# Designing a minibinder for a Bacteroides transposase domain

How can a small protein hold a surface that is both oily and charged? The site on this target, a Bacteroides IS116/IS110/IS902 transposase C-terminal domain-containing protein, mixes aromatic rings with lysines, arginine and glutamates. A binder has to cover the rings without stranding the charges away from water.

Target sequence: MESRKRLSTFDKGDNCKSSVSQTVARSRSSILSQLDAQIANLEHEIEALIQSFPELSRNYQILISIVGVGPVTGCELIIKTENFRKLDTARKCASYAGIAPYPNESGTKKHKHKISPMGDKQLKTLLFLCARSAKDHNKEMRLYFLKKYEVEKKHFFVVMNNIANKLLRLIYNLI

Starting binder, 75 residues: DEDLFDIESMIEEMKKFRKDFGDDNPVFYNLMMSDMIKEAMKIMGDDEDAHEELLNYLIDEFGEETAKRKMSKHQ

Predicted structure:
Amino acid sequence: MESRKRLSTFDKGDNCKSSVSQTVARSRSSILSQLDAQIANLEHEIEALIQSFPELSRNYQILISIVGVGPVTGCELIIKTENFRKLDTARKCASYAGIAPYPNESGTKKHKHKISPMGDKQLKTLLFLCARSAKDHNKEMRLYFLKKYEVEKKHFFVVMNNIANKLLRLIYNLI
Amino acid sequence: DEDLFDIESMIEEMKKFRKDFGDDNPVFYNLMMSDMIKEAMKIMGDDEDAHEELLNYLIDEFGEETAKRKMSKHQ
Repeated sequence: MESRKRLSTFDKGDNCKSSVSQTVARSRSSILSQLDAQIANLEHEIEALIQSFPELSRNYQILISIVGVGPVTGCELIIKTENFRKLDTARKCASYAGIAPYPNESGTKKHKHKISPMGDKQLKTLLFLCARSAKDHNKEMRLYFLKKYEVEKKHFFVVMNNIANKLLRLIYNLI
Repeated sequence: DEDLFDIESMIEEMKKFRKDFGDDNPVFYNLMMSDMIKEAMKIMGDDEDAHEELLNYLIDEFGEETAKRKMSKHQ
């Protein structure tokens, strides 16, 4: 009897938690929607500012023309490179973002990932998101992914890092 | 050669990815993990031992309900 009542109390508590959770979830959703709207407004203002300067707008349009590279990544690259005046090669940009390939040394005793890799984590994340989109939507990158991952059995993260570097090289060839 | 994989090396890659991104960007981490699980299951095929090993790792990482949902999505 008491164990059964306790389980029922948990179930009723679940109903109370569910009602409170729905109220908290609705309030959280409203706050997130407001933040999303503010972020979208700021992104639009940044994009408009970039497009108001012809030299920035030229590079921005080239960046977003690449399937897999979107407005946020395009703006971030322009900002981080100061319109490609800094990091003026794909290799320099890859090193700055922390996606440059390092020589494969003996892996048994050396843990290269334990040495804090230099890199801008936000740019690295954006480039991996570009690689993720390109893996599915960019014909050349999709074919590269299928070859490296499904046929050659290379590790997923290695293939994605390589796609990010291929996208950077494409960007720098078009700029 | 050393970039070739089996399920143990795929799990090790997932652990490395968690260390790099798990705490700093959880939305990105979850998106990439879902992609990694999807692609791992394509390569494992019908290997029941590999499926069990992956499931056990995902249970440790996400809990049983979430782990089963992530794997069943790509069955």

All structures and binding effects here are computed estimates that only experiments could confirm. Each step mutates the binder and compares it with the running best, initially the starting design.

## Step 1

Problem: What happens when E13F and K16E in helix 1 join F28L and I43K in helix 2?

Solution: The variant scores far below the running best and is dropped. It has no reliable pose. Glu13 had hydrogen-bonded to the backbone of target Phe156 and Phe157, which a phenylalanine side chain cannot do. Binder Phe28 and Ile43 also made packing contacts, so blame cannot be assigned.

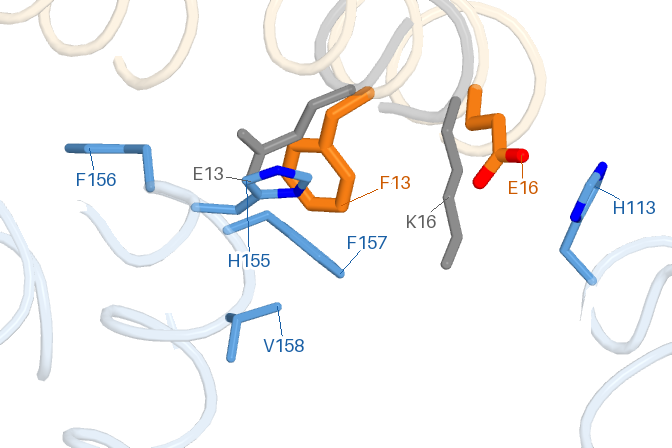
E13F and K16E are overlaid on the earlier pose near target His155, Phe156 and Phe157, with old side chains gray, new ones orange and target residues blue. Here and below, any dashes link polar atoms that lie close in one sampled model; the discussion ignores those that don't recur across predictions.

## Step 2

Problem: How do D3E, F5M, S9A and L31F fare together?

Solution: They are predicted to diminish binding and are set aside. Binder Asp3, Phe5 and Leu31 had rested against target Lys154, Lys153 and Arg132, respectively, while Ser9 grazed target His155. The new pose is too uncertain to show which change matters.

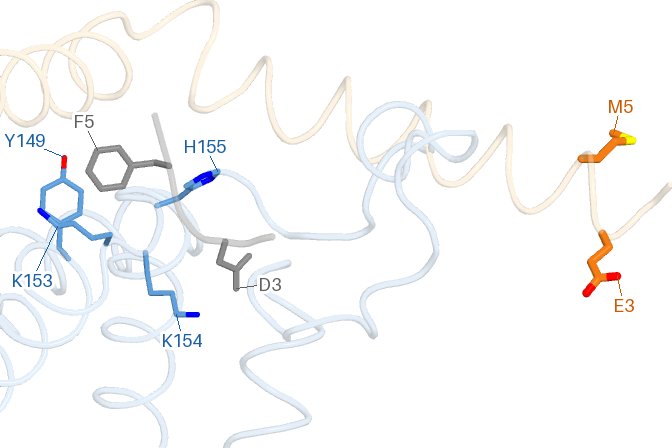
D3E and F5M are overlaid on the earlier pose near target Lys153, Lys154 and His155.

## Step 3

Problem: What follows from combining K16S, F28L, M32I and A40L?

Solution: This set scores below the running best, which stays. No dependable pose emerges. Binder Phe28 had covered target Thr125, Phe128 and Leu129, and Met32 lay against target Arg132 and Met160. The replacements are still hydrophobic, so altered shape may be the trouble.

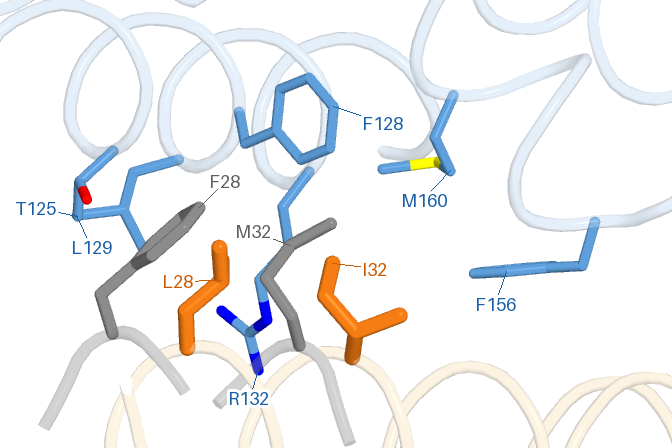
M32I and F28L are shown with target Phe128, Leu129, Arg132 and Met160.

## Step 4

Problem: What does reversing a charge in helix 1 with K16D do?

Solution: It is predicted to boost binding greatly and becomes the running best. Neither side chain touches the target steadily, and binder Glu2 and Phe5 even lose their contacts with target Asn104 and Lys153. The contacts do not explain the gain, though a negative charge might suit the lysine-rich surroundings.

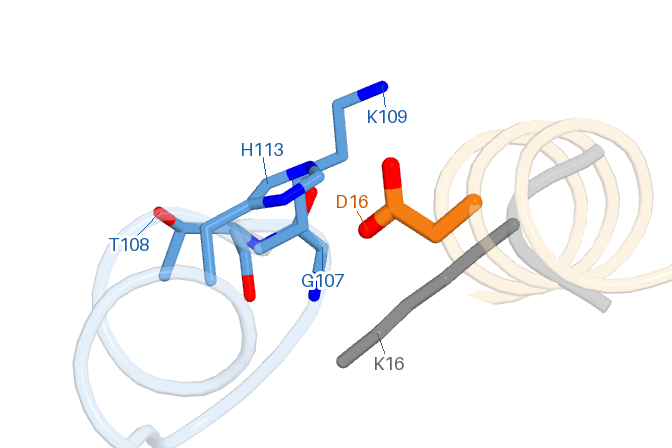
K16D is shown with target Thr108, Lys109 and His113.

## Step 5

Problem: How does helix 2 respond to the bulkier pair L31F and A40I?

Solution: Predicted binding diminishes sharply, and both are discarded. Binder Leu31 had packed against target Arg132, and Ala40 made a backbone hydrogen bond to target Tyr149. Their replacements only brush those partners, suggesting that the extra bulk fits poorly at one or both positions.

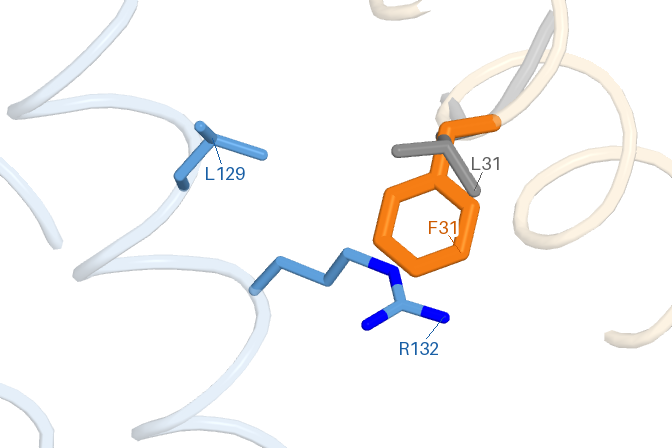
L31F is shown with target Leu129 and Arg132.

## Step 6

Problem: What is the combined effect of E12V, E13W, F21S and A40G?

Solution: The variant scores below the running best and is not kept. Binder Trp13 reaches a broad patch including target Tyr102, Ile115 and Phe157, but gives up Glu13's hydrogen bonds. The pose shifts, Ser21 loses Phe21's contact with target Lys124, and binder Asp24 parts from target Lys121. The new packing apparently cannot repay these losses.

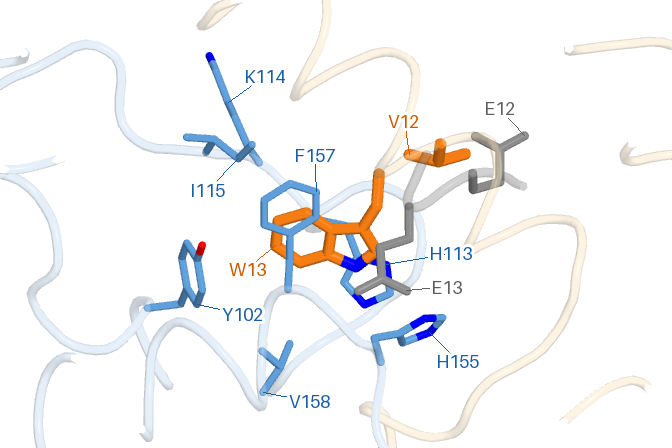
E13W and E12V are shown with target Tyr102, His113, Ile115 and Phe157.

## Step 7

Problem: What comes of replacing two helix 1 rings through F17M and F21L?

Solution: The pair is predicted to diminish binding severely and is rejected. Binder Phe17 had packed against target Phe157, and Phe21 against target Lys124. The variant has no trustworthy pose, hinting that at least one flat ring helps seat the helix.

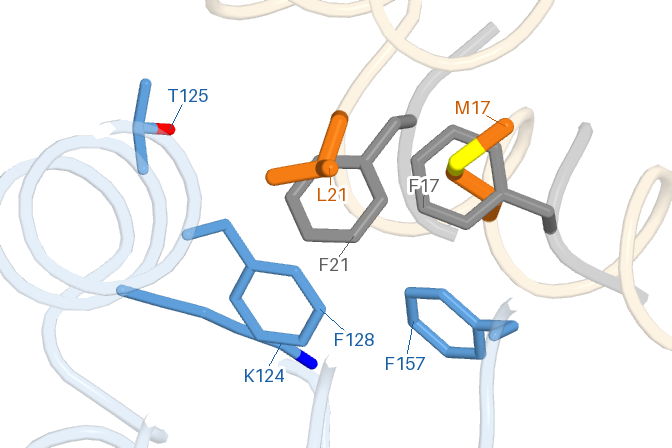
F21L and F17M are shown with target Lys124, Phe128 and Phe157.

## Step 8

Problem: What does removing a helix 1 charge with E12N do?

Solution: It scores below the running best, so Glu12 stays. Neither residue contacts the target steadily, but neighboring Glu13 stops packing against target Phe156. Asparagine favors helices less than glutamate does, so the effect may be indirect.

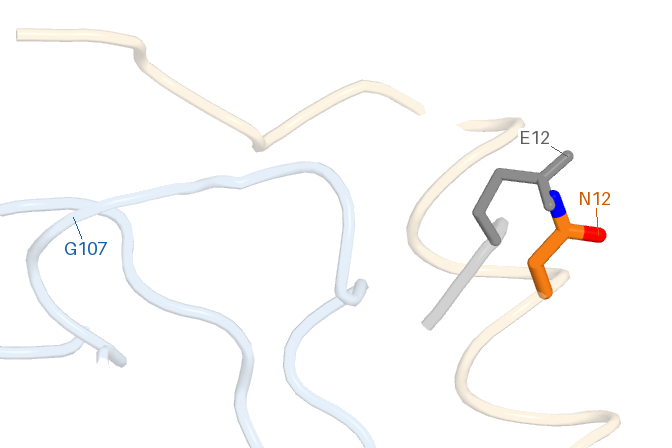
E12N is shown near target Gly107.

## Step 9

Problem: How does the charge reversal E13R in helix 1 fare?

Solution: Modelled binding diminishes steeply, and the mutation is dropped. The binder adopts a different pose, with Arg13 merely grazing target Leu49. Glutamate can accept hydrogen bonds from the backbone of target Phe156 and Phe157, at the start of a helix. Arginine is a donor and presumably cannot substitute.

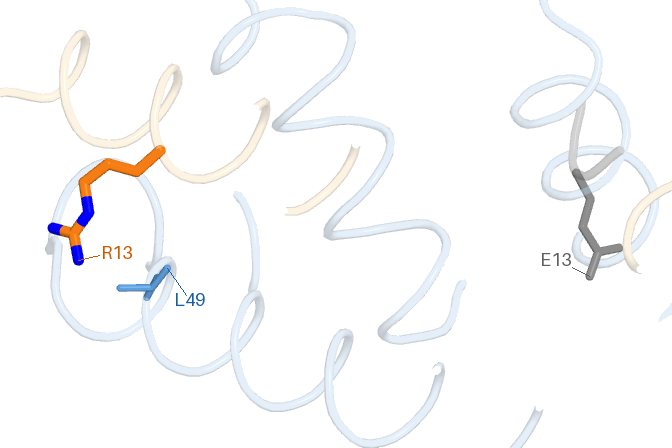
E13R is shown near target Leu49, with the old binder overlaid on the new pose.

## Step 10

Problem: What does the polar substitution A40N bring to helix 2?

Solution: The design scores below the running best, so Ala40 remains. Asn40 keeps the backbone hydrogen bond to target Tyr149 and adds another bond to that residue. These contacts do not account for the loss, but they show that an added bond need not help.

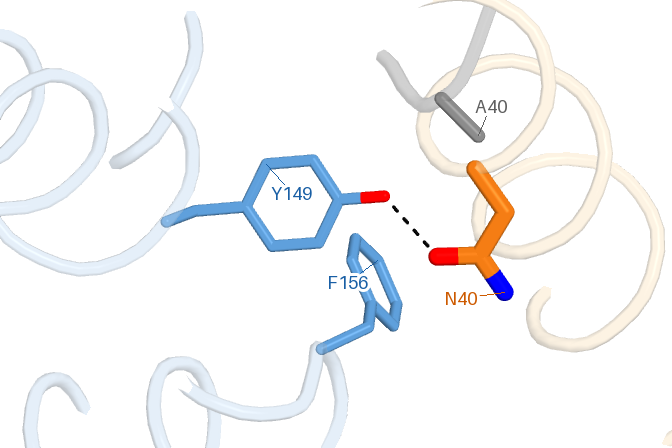
A40N is shown with target Tyr149 and Phe156.

## Step 11

Problem: What happens when D3S, E13M, D16T and E39Q remove four negative charges?

Solution: The set falls far below the running best in predicted binding and is abandoned. No convincing pose remains. Met13 cannot reproduce Glu13's hydrogen bonds, Thr16 removes the helpful Asp16, and Gln39 cannot form Glu39's salt bridge with target Lys135. Any of these could contribute.

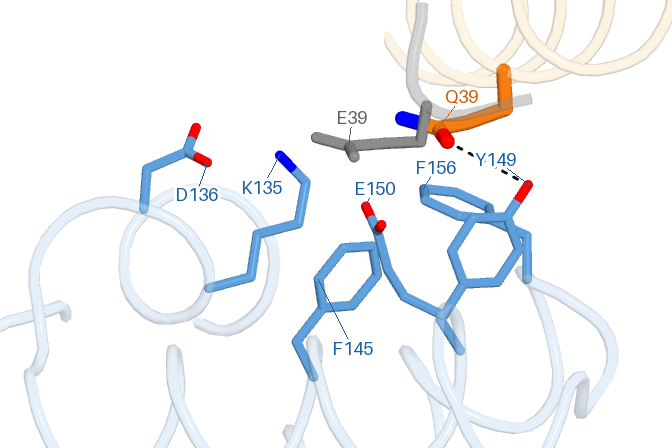
E39Q is shown with target Lys135, Asp136, Tyr149 and Glu150.

## Step 12

Problem: How do the loop mutations E2P and D23E affect the design?

Solution: Together they are predicted to boost binding, giving a new running best. Neither position contacts the target steadily before or after, so the interface offers no explanation. Proline might restrain the binder's tail, but its share of the gain is unknown.

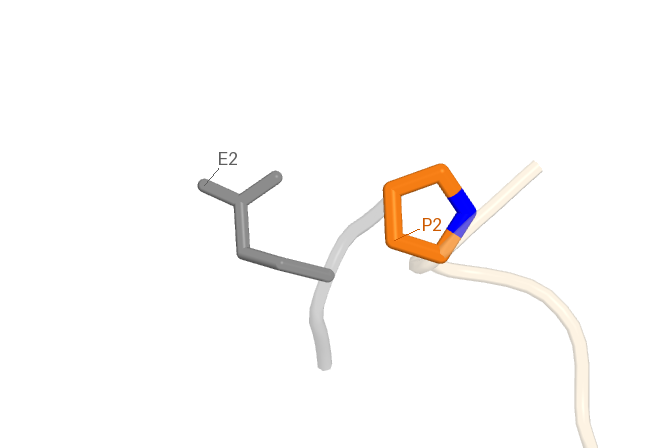
E2P is shown, with no target residue close enough to draw.

## Step 13

Problem: What results from M36A, E39A and I43L in helix 2, plus N56D in helix 3?

Solution: This variant scores far below the running best and is discarded. Binder Ala36 still touches target Phe156 and Phe157, and Ala39 and Leu43 still touch target Tyr149. However, the pose shifts and binder Glu13 loses its hydrogen bonds to the target backbone. Smaller side chains may let helix 2 settle differently.

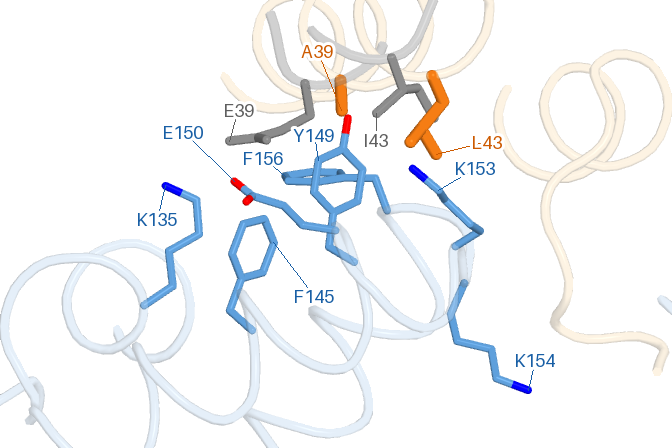
E39A and I43L are shown with target Tyr149, Glu150, Lys153 and Phe156.

## Step 14

Problem: What does E13D do, keeping the charge but shortening the side chain?

Solution: It is predicted to diminish binding greatly, so Glu13 stays. Asp13 only skims target His113, His155 and Phe157, without the former hydrogen bonds. Binder Met32 and Met36 also lose contact with target Phe157. Reach appears to matter as well as charge.

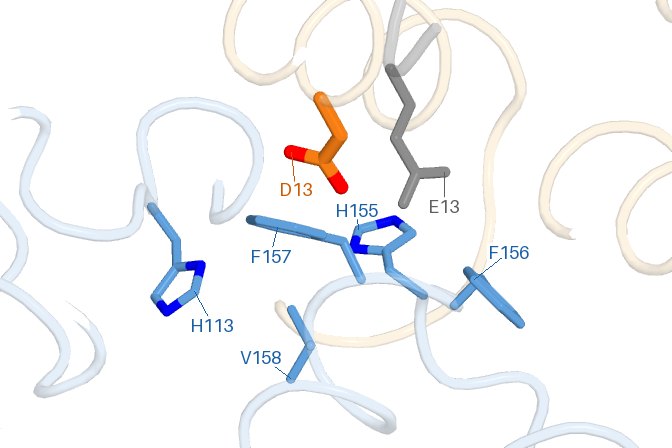
E13D is shown with target His155, Phe156 and Phe157.

## Step 15

Problem: How does an aromatic ring at M32F suit helix 2?

Solution: The mutation scores far below the running best and is rejected. Binder Met32 had packed against target Arg132 and Phe157. Phe32 keeps the arginine and reaches target Phe128, Phe156 and Met160, but loses Phe157. A flexible chain may fit this space better than a rigid ring.

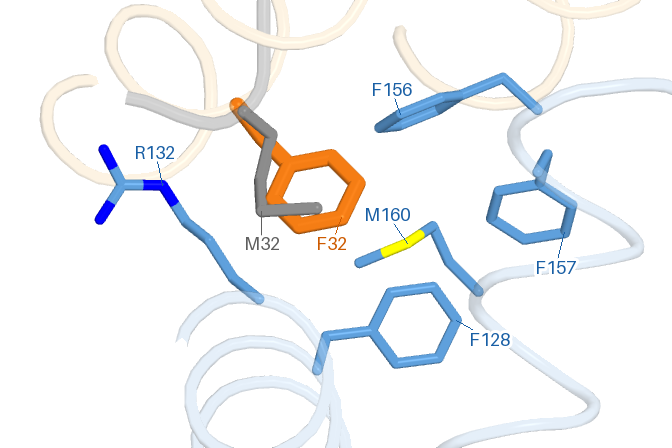
M32F is shown with target Phe128, Arg132, Phe156, Phe157 and Met160.

## Step 16

Problem: What does F28L in helix 2 do by itself?

Solution: Predicted binding diminishes drastically, and Phe28 is retained. With leucine, the binder finds no reliable pose. The ring had spanned target Thr125, Phe128 and Leu129, a patch leucine probably cannot cover. This mutation may also have hurt steps 1 and 3.

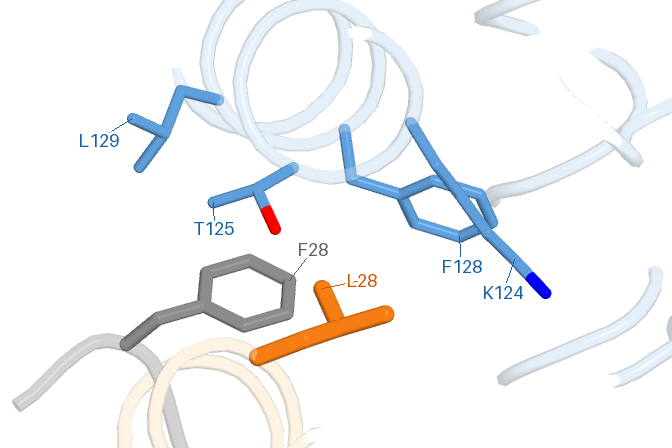
F28L is shown with target Thr125, Phe128 and Leu129.

## Step 17

Problem: How do D20E, L31E, A40I and I43N perform together?

Solution: They score below the running best and are not carried forward. Binder Glu20 and Glu31 gain salt bridges with target Lys124 and Arg132, respectively. Meanwhile, Ile40 loses the backbone hydrogen bond to target Tyr149, and Asn43 barely reaches that ring. The losses around the tyrosine may outweigh the new bridges.

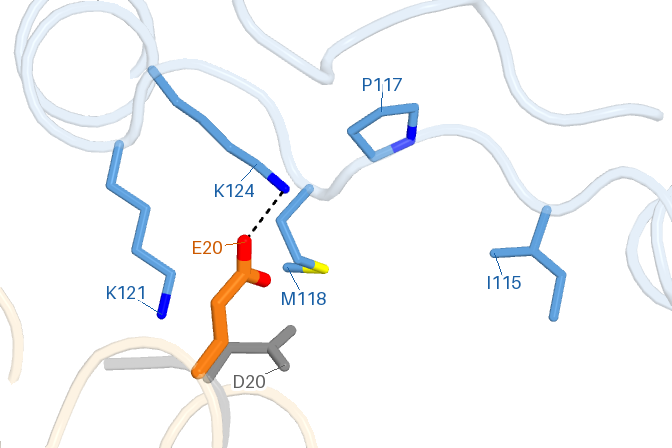
D20E is shown with target Ile115, Lys121 and Lys124.

## Step 18

Problem: What is the effect of combining L4I, D20E, D24S and E39A?

Solution: The set is predicted to boost binding and becomes the running best. Binder Glu20 bridges to target Lys124, while Ser24 surrenders the bridge to target Lys121, and Ile4 just brushes target Lys153. Ala39 loses the bridge to target Lys135 but removes a negative charge near target Asp136 and Glu150, and binder Lys42 now pairs with that glutamate. Eased repulsion may help, although D20E and E39A both appeared in losing sets and neither is tested alone.

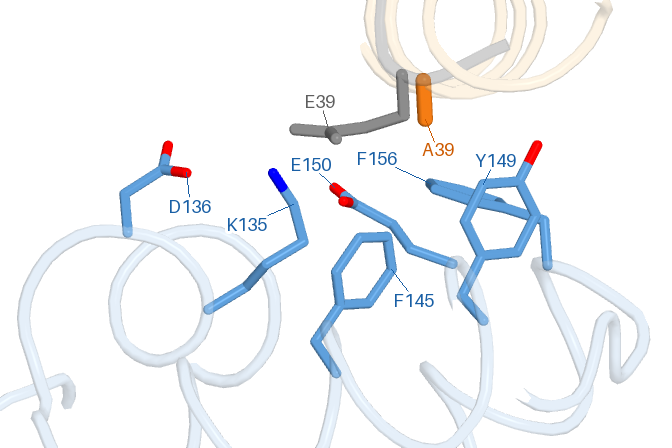
E39A is shown with target Lys135, Asp136, Tyr149, Glu150 and Phe156.

## What the target wants

The best design overall comes from step 18 and carries E2P, L4I, K16D, D20E, D23E, D24S and E39A. It scores far above the start, with a confidently predicted interface.

Final sequence: DPDIFDIESMIEEMKDFRKEFGESNPVFYNLMMSDMIKAAMKIMGDDEDAHEELLNYLIDEFGEETAKRKMSKHQ

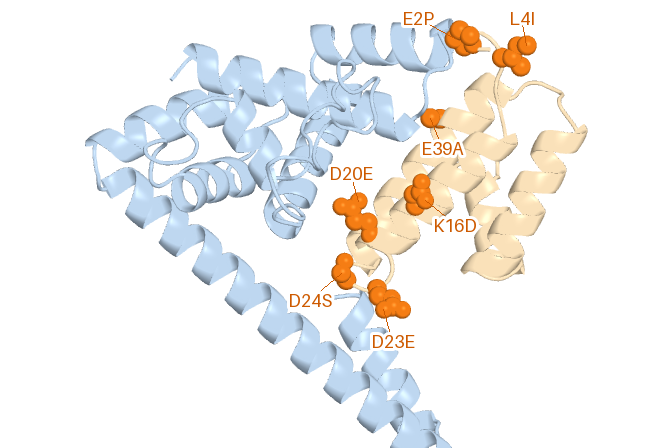
The final complex has the target in pale blue and the binder in pale orange, with side chains that differ from the start as orange spheres.

The predictions favor glutamate at binder position 13, reaching the backbone of target Phe156 and Phe157, and phenylalanine at 28, over target Thr125, Phe128 and Leu129. They also favor flexible Met32 against target Phe157. Binder Phe17, Phe21, Met36 and Ile43 supply further hydrophobic packing, though none is tested alone, and small Ala40 suits the approach to target Tyr149.

Around this core, the favored design pairs binder Glu20, Asp35 and Lys42 with target Lys124, Arg132 and Glu150, respectively. Aspartate is strongly preferred to lysine at binder position 16, despite making no steady contact.

The models argue against shortening Glu13 or reversing its charge, shrinking Phe28, placing a ring at 32 or enlarging Ala40. Extra contacts are a poor guide when they displace those that already seat the binder.